Changing a minibinder against a Corynebacterium DUF306 protein

The target was a DUF306 domain-containing protein from Corynebacterium: MRTPVRGTGVVTVLVTSALLLTACGDDDRAPADVTDIRWQVTAVGDASFAAAAQARTWLALGANSFTGSSGCVQFTGTLDWSGSGDSATVTFSDIATRTDGSCIPGDEFNAGQITDLLDDGPLRWTYNDANTLRHLRLWVDGDPSNGISFAG

The starting design was an 81-residue minibinder: SYAIKFINYAARALRSAKENGEDADEVIKQFADSVGDKEQLRKALKEAAKDMDGEEAEKKKRLLEAILDADAEKFEEVLNQ

Modelled complex:
């Protein structure tokens, strides 16, 4: 990963107190570049979203949990980041939805399309950063057209 | 496939709107307005329908076009054929 500061110089020494650094490595598996960002959904499968739909549809991914929304439908659940590099995956589980407020047409439909895909086993993912806009894509392993694209 | 499910869900939403006295043209317009790339969706439908009977495939195509034109009257006309 890019670390202009060699894994953080002087502070690194303090953290390496140290005796447990290897045990803490598993806790750092959540990719910092994609967590703590509100990812706006730009496409599901072969369907791109217009700006109005993108504005209503997002996920925020944490180390162990996620939240999100499709308009009136709120999502919560558990996630598990696994592997590294080309084998990196994320698995969503315990996905719960709650309707809050008034729905417009499409809120519940898009909620179902998103949650069905998230619940479809381990997802591969890629991230890239282009100037002022970040892009994330998740897809079902072995089925690249079955995925969700985001902008952050 | 998203395209076929989208058509089917729009049909259910329009039926519900009529039962509840809601504006069907406004409902179908919201579906139309959610689509970012209409041609991509048309292609997705064509691929999803390639193994359908030709009459069924043509009906799905016409239903999708009615949604994309935000034309609830045309959608219902095609649906009932």
């Amino acid at each position: 990963m890019r670390t202009p500061v060699r894994g953080t110089g002087v502070v690194t020494v303090l953290v390496t107190s140290a005796l447990l650094l290897t045990a803490c490595g598993d806790d750092d598996r959540a990719p910092a570049d994609v967590t703590d960002i509100r990812w706006q959904v730009t496409a599901v499968g072969d369907a791109s979203f217009a700006a109005a739909a993108q504005a209503r549809t997002w996920l925020a991914l944490g180390a162990n949990s996620f939240t999100g929304s499709s308009g009136c439908v709120q999502f919560t659940g558990t996630l598990d980041w696994s592997g590294s590099g080309d084998s990196a995956t994320v698995t969503f589980s315990d996905i719960a939805t709650r309707t809050d407020g008034s729905c417009i047409p499409g809120d519940e439909f898009n909620a179902g399309q998103i949650t069905d895909l998230l619940d479809d086993g381990p997802l591969r993912w890629t991230y890239n950063d282009a100037n002022t806009l970040r892009h994330l894509r998740l897809w079902v392993d072995g089925d690249p057209s079955n995925g969700i694209s985001f902008a952050g | 496939s998203y395209a076929i499910k989208f058509i089917n869900y729009a049909a259910r939403a329009l039926r519900s709107a009529k039962e509840n006295g809601e504006d069907a043209d406004e409902v179908i317009k919201q579906f139309a307005d959610s689509v970012g790339d209409k041609e991509q969706l048309r292609k997705a439908l064509k691929e999803a329908a390639k193994d359908m009977d030709g009459e069924e495939a043509e009906k799905k195509k016409r239903l999708l076009e009615a949604i994309l034109d935000a034309d609830a009257e045309k959608f219902e006309e095609v649906l009932n054929q």

The site had two parts: a mostly loop segment of the target from V44 to A53, and a mostly helical one from I104 to Q113. The binder's first helix set Y2, K5, F6 and Y9 around target F109, and its second laid V27, Q30 and F31 against target P105. Binder S34, G36, D37 and Q40 made hydrogen bonds along the target loop.

All structures here were computed, and the binding outcomes were predicted from them rather than measured. Each round began from the best design so far, the parent sequence.

1. Changing F to Y at position 6 was predicted to make binding weaker. Both rings rested on target F109, so the contacts did not explain the loss, though the added hydroxyl may have been costly to bury.

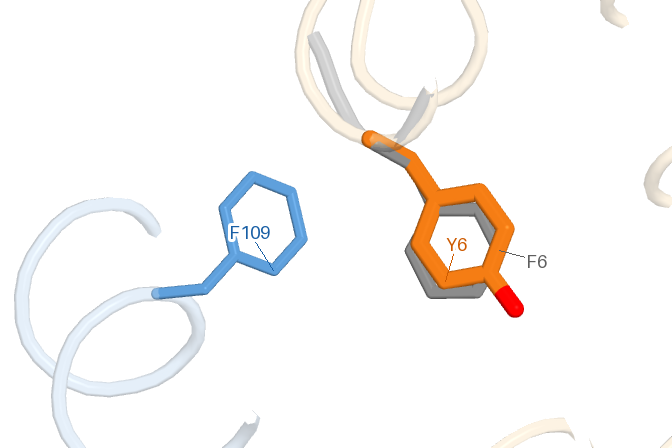
F to Y at position 6 beside target F109, with the old side chain gray, the new one orange and the target blue. Each close-up shows one of several predicted models, with close polar atoms joined by dashes; the discussion ignores those that don't recur across predictions.

2. Relative to the parent sequence, Y to L at position 9 made a far poorer predicted binder. Leucine still touched target F109, but binder Y2 lost its hydrogen bond to target N110. The broad tyrosine ring may have helped seat the whole first helix.

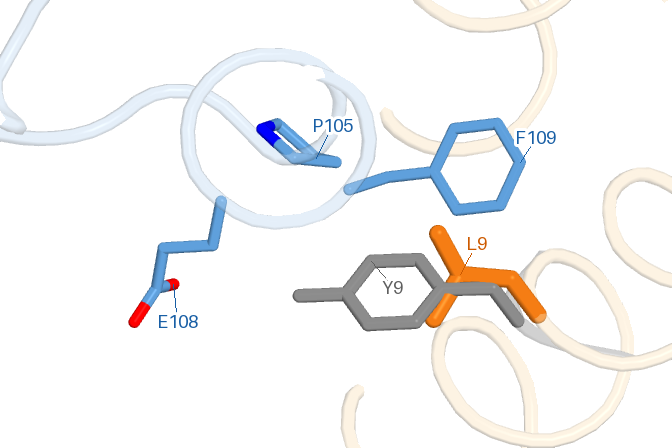
Y to L at position 9, with target P105, E108 and F109.

3. The variant with Y to W at position 2 was modelled as a badly compromised binder. Tyrosine had bridged both parts of the site, touching target V44, A47, F49, F109 and Q113 and hydrogen bonding to N110. The variant could not be placed reliably, perhaps because tryptophan was too bulky and lacked the hydroxyl.

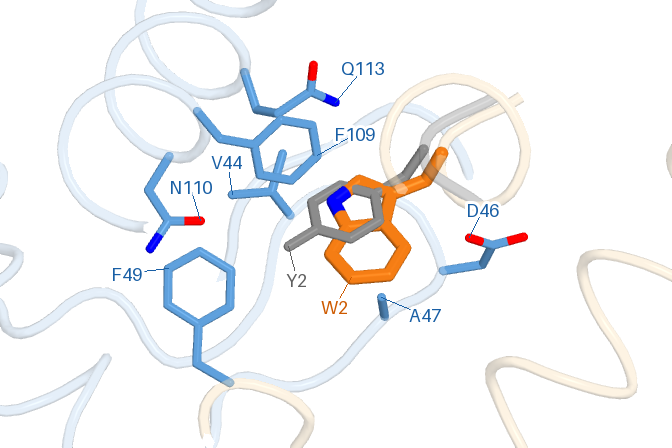
Y to W at position 2, with target residues including F49, F109 and N110.

4. With F to I at position 6 and S to Q at position 34, predicted binding improved, and this became the parent sequence. Isoleucine kept the contact with target F109. Glutamine retained serine's backbone hydrogen bond to target A50, while also reaching A53 and G106 and hydrogen bonding to N110. Binder Y2 lost touch with target V44. Glutamine's longer reach was a plausible source of the gain, but neither change was tried alone.

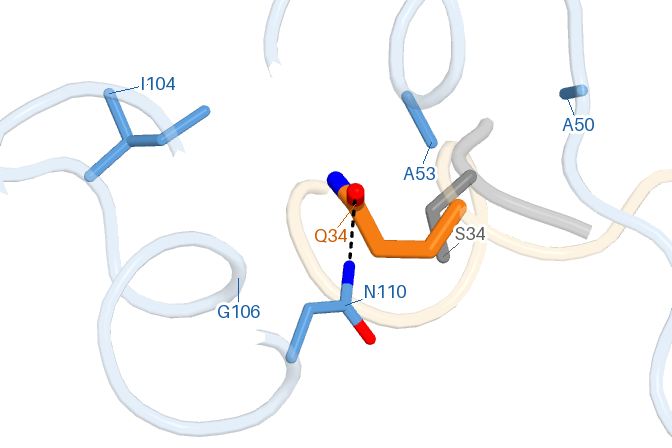
S to Q at position 34, with target A50, A53, I104, G106 and N110.

5. Q to E at position 30, together with Q to R at position 40, sharply weakened predicted affinity. Binder Q30 had lain against target I104 and P105, and binder Q40 had hydrogen bonded to target S48. With both charged, no dependable binding arrangement emerged, and either could have been responsible.

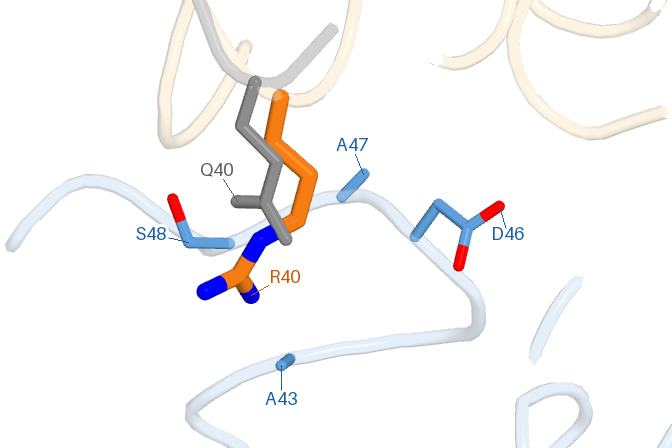
Q to R at position 40, overlaid on the earlier design's pose, with target D46, A47 and S48.

6. After E to R at position 47, the modelled complex stayed about as stable as before, and the change was not kept. This third-helix glutamate had made no lasting target contact, and arginine only grazed target D46, apparently too little for the opposite charges to matter.

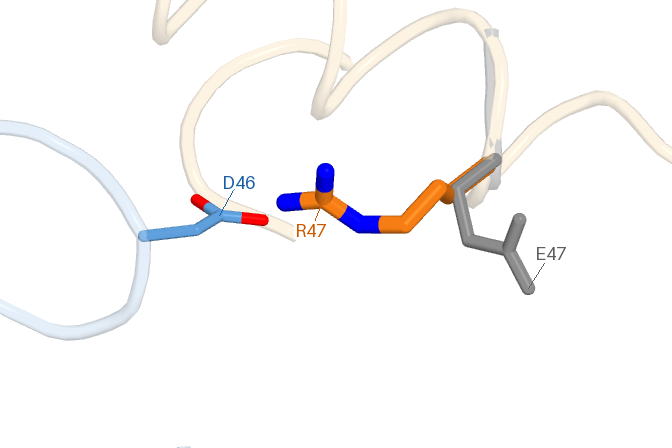
E to R at position 47, with target D46.

7. Introducing Y to R at position 9 and L to D at position 41 was expected to make binding much weaker. Binder Y9 had leaned on target F109, while L41, on the third helix, had only brushed target A47. The variant's placement was uncertain. Losing the ring may have hurt the interface, and aspartate may have unsettled the binder's own packing.

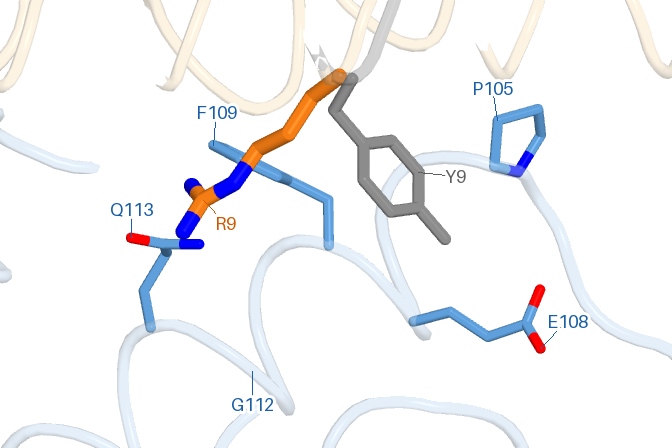
Y to R at position 9, overlaid on the earlier design's pose, with target residues including E108 and F109.

8. Compared with the parent sequence, Q to R at position 30 gave a much poorer predicted binder. Glutamine's contacts with target I104 and P105 gave way to an ill-defined complex. A long, charged side chain probably suited that nonpolar patch badly.

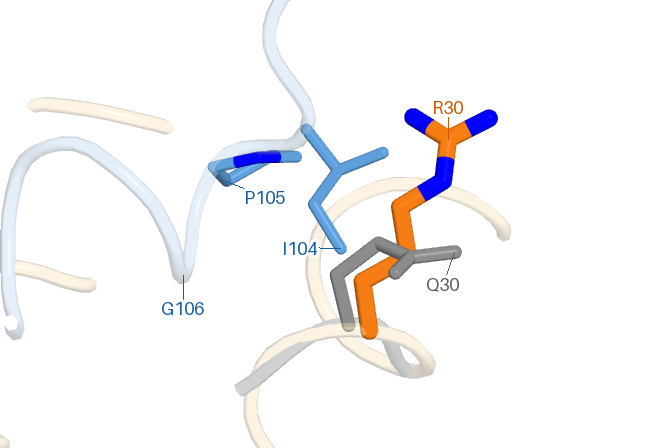
Q to R at position 30, overlaid on the earlier design's pose, with target I104, P105 and G106.

9. The variant with Q to E at position 30 and Q to D at position 34 was predicted to bind far worse. The glutamines had covered target I104, P105, G106 and A53 and bonded to A50 and N110, whereas the acidic pair found no convincing fit. Burying negative charge there was a likely cost, though its share between the two positions was unknown.

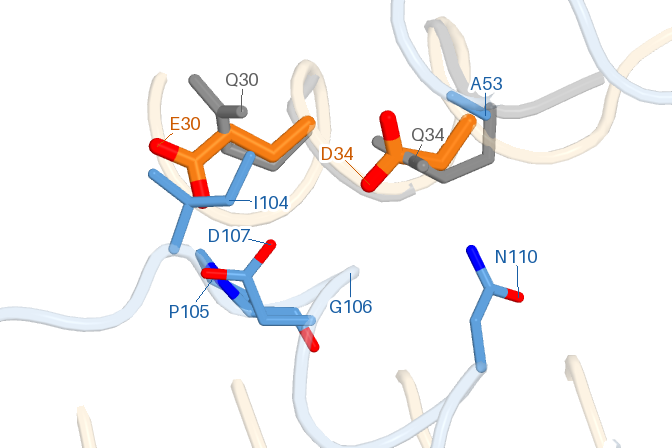
Q to D at position 34 and Q to E at position 30, overlaid on the earlier design's pose, with target residues including P105, D107 and N110.

10. With I to R at position 6 and L to I at position 41, computed binding weakened greatly. Binder I6 had sat against target F109 and binder L41 had skimmed target A47, but the new contacts could not be trusted. A charge in the nonpolar cluster around F109 seemed the likelier cause, without clearing the change at 41.

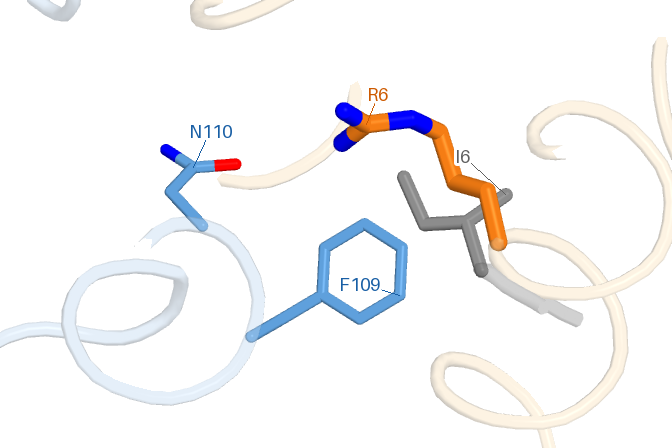
I to R at position 6, with target F109 and N110.

11. K to I at position 5, paired with Y to K at position 9, cut predicted affinity steeply. Both original residues had touched target F109, and K5 had also reached target Q113. The variant had no well-defined placement, suggesting that a nonpolar residue at 5 could not stand in for the ring at 9.

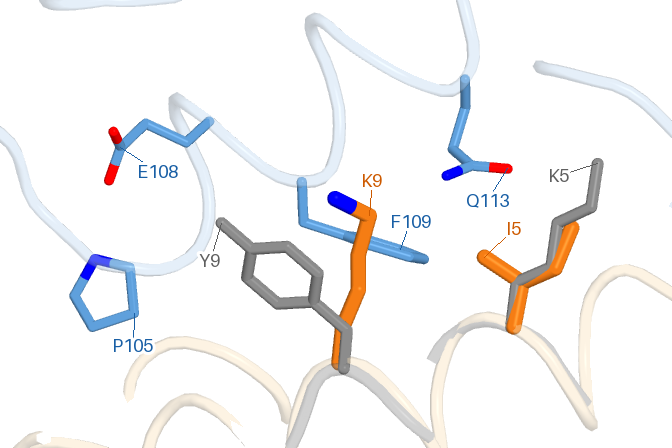
Y to K at position 9 and K to I at position 5, overlaid on the earlier design's pose, with target P105, E108, F109 and Q113.

12. Owing to Q to N at position 30, the modelled complex strengthened, and this became the parent sequence. Asparagine kept the contact with target P105 and gave up I104, so added contact did not explain the gain. The shorter neutral amide may simply have fitted with less strain.

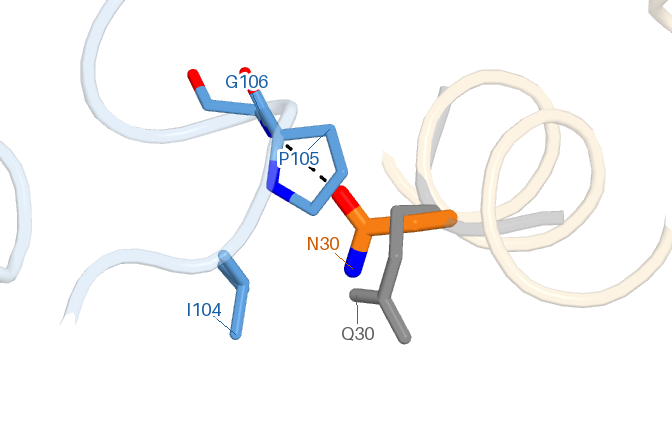
Q to N at position 30, with target I104, P105 and G106.

13. Changing Q to K at position 40 was predicted to make little difference, and the parent sequence stood. The hydrogen bond to target S48 disappeared and lysine only brushed target D46, while binder L41 settled against target A47. The loss and gain may have cancelled.

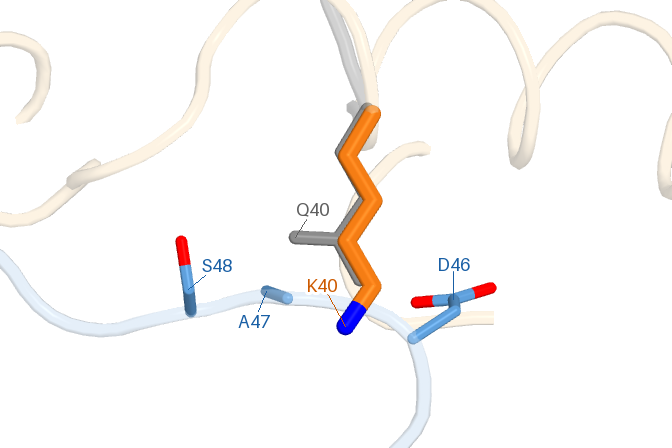
Q to K at position 40, with target D46, A47 and S48.

14. Relative to the parent sequence, K to Y at position 5 with L to I at position 41 made a far poorer predicted binder. Lysine had lain along target F109 and Q113, and leucine had grazed target A47, but the variant gave no reliable complex. The ring may have crowded the target helix, although isoleucine at 41, also present in round 10, remained a suspect.

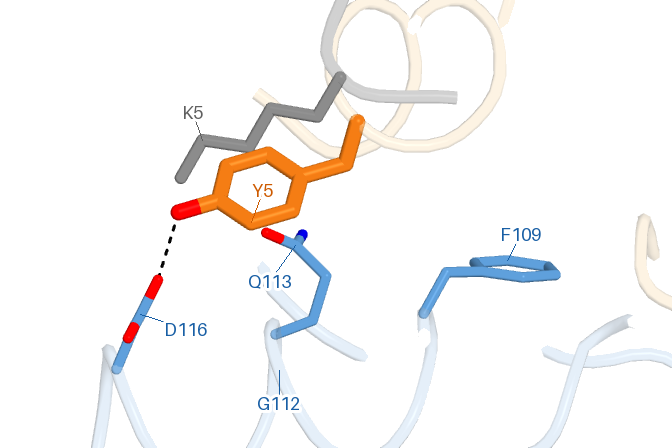
K to Y at position 5, with target F109, G112, Q113 and D116.

15. The variant with only Y to R at position 9 was modelled as a severely compromised binder. Without tyrosine against target F109, it had no clear position on the target. Together with the leucine result, this suggested a need for an aromatic ring, and it could have been enough to explain round 7.

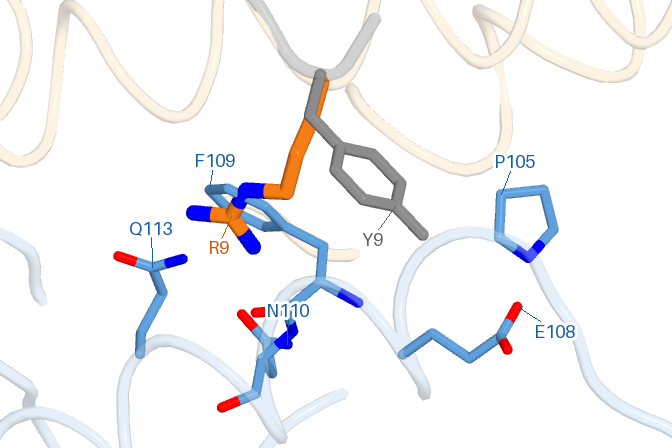
Y to R at position 9, overlaid on the earlier design's pose, with target residues including P105, E108 and F109.

16. With F to Y at position 31 and D to L at position 33, predicted binding fell sharply. Tyrosine still met target P105 and F109, and position 33 kept a faint contact with target A50 while losing one with A52. These small shifts did not explain the drop. A buried hydroxyl or an exposed leucine might have contributed.

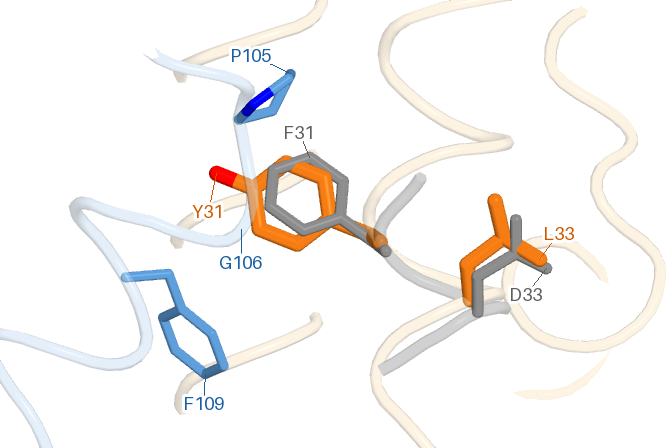
F to Y at position 31 and D to L at position 33, with target P105, G106 and F109.

17. Q to E at position 34 greatly weakened predicted affinity. Glutamate held none of glutamine's contacts with target A50, A53, G106 and N110, and binder K5 lost target Q113. Since the two side chains are nearly the same shape, the negative charge or the missing amide donor was the probable cause.

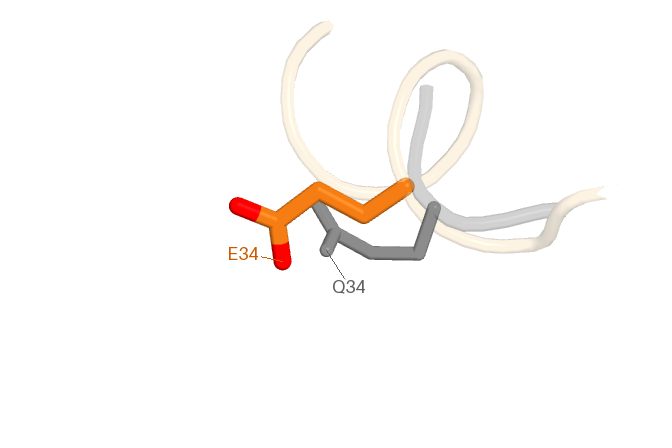
Q to E at position 34, with the old binder overlaid on the new pose and no target residue near enough to draw.

The best design overall came from round 12: SYAIKIINYAARALRSAKENGEDADEVIKNFADQVGDKEQLRKALKEAAKDMDGEEAEKKKRLLEAILDADAEKFEEVLNQ

It carried F to I at position 6, Q to N at position 30 and S to Q at position 34. Its interface was modelled with confidence, and it was predicted to bind far better than the starting design.

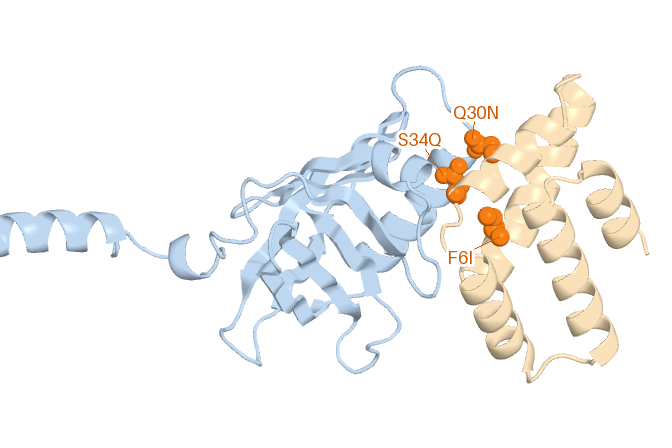
The whole final complex, with the target pale blue, the binder pale orange and the side chains that differ from the start as orange spheres.

The predictions favored a binder that surrounded target F109 with tyrosines at 2 and 9, lysine at 5 and nonpolar side chains at 6 and 31. They favored neutral amides on the second helix: a short one at 30, joining binder V27 against target P105, and a longer one at 34, reaching target N110. The binder's backbone at 34, 36 and 37 held target A50 and S48, while binder positions 40 and 47 each tolerated a positive residue without benefit.

They argued against tryptophan at 2, tyrosine at 6, leucine or arginine at 9, arginine at 30 and glutamate at 34. Changes at 5, 31, 33 and 41 fared badly too, but were only tried in pairs, so the predicted preferences there remained less certain.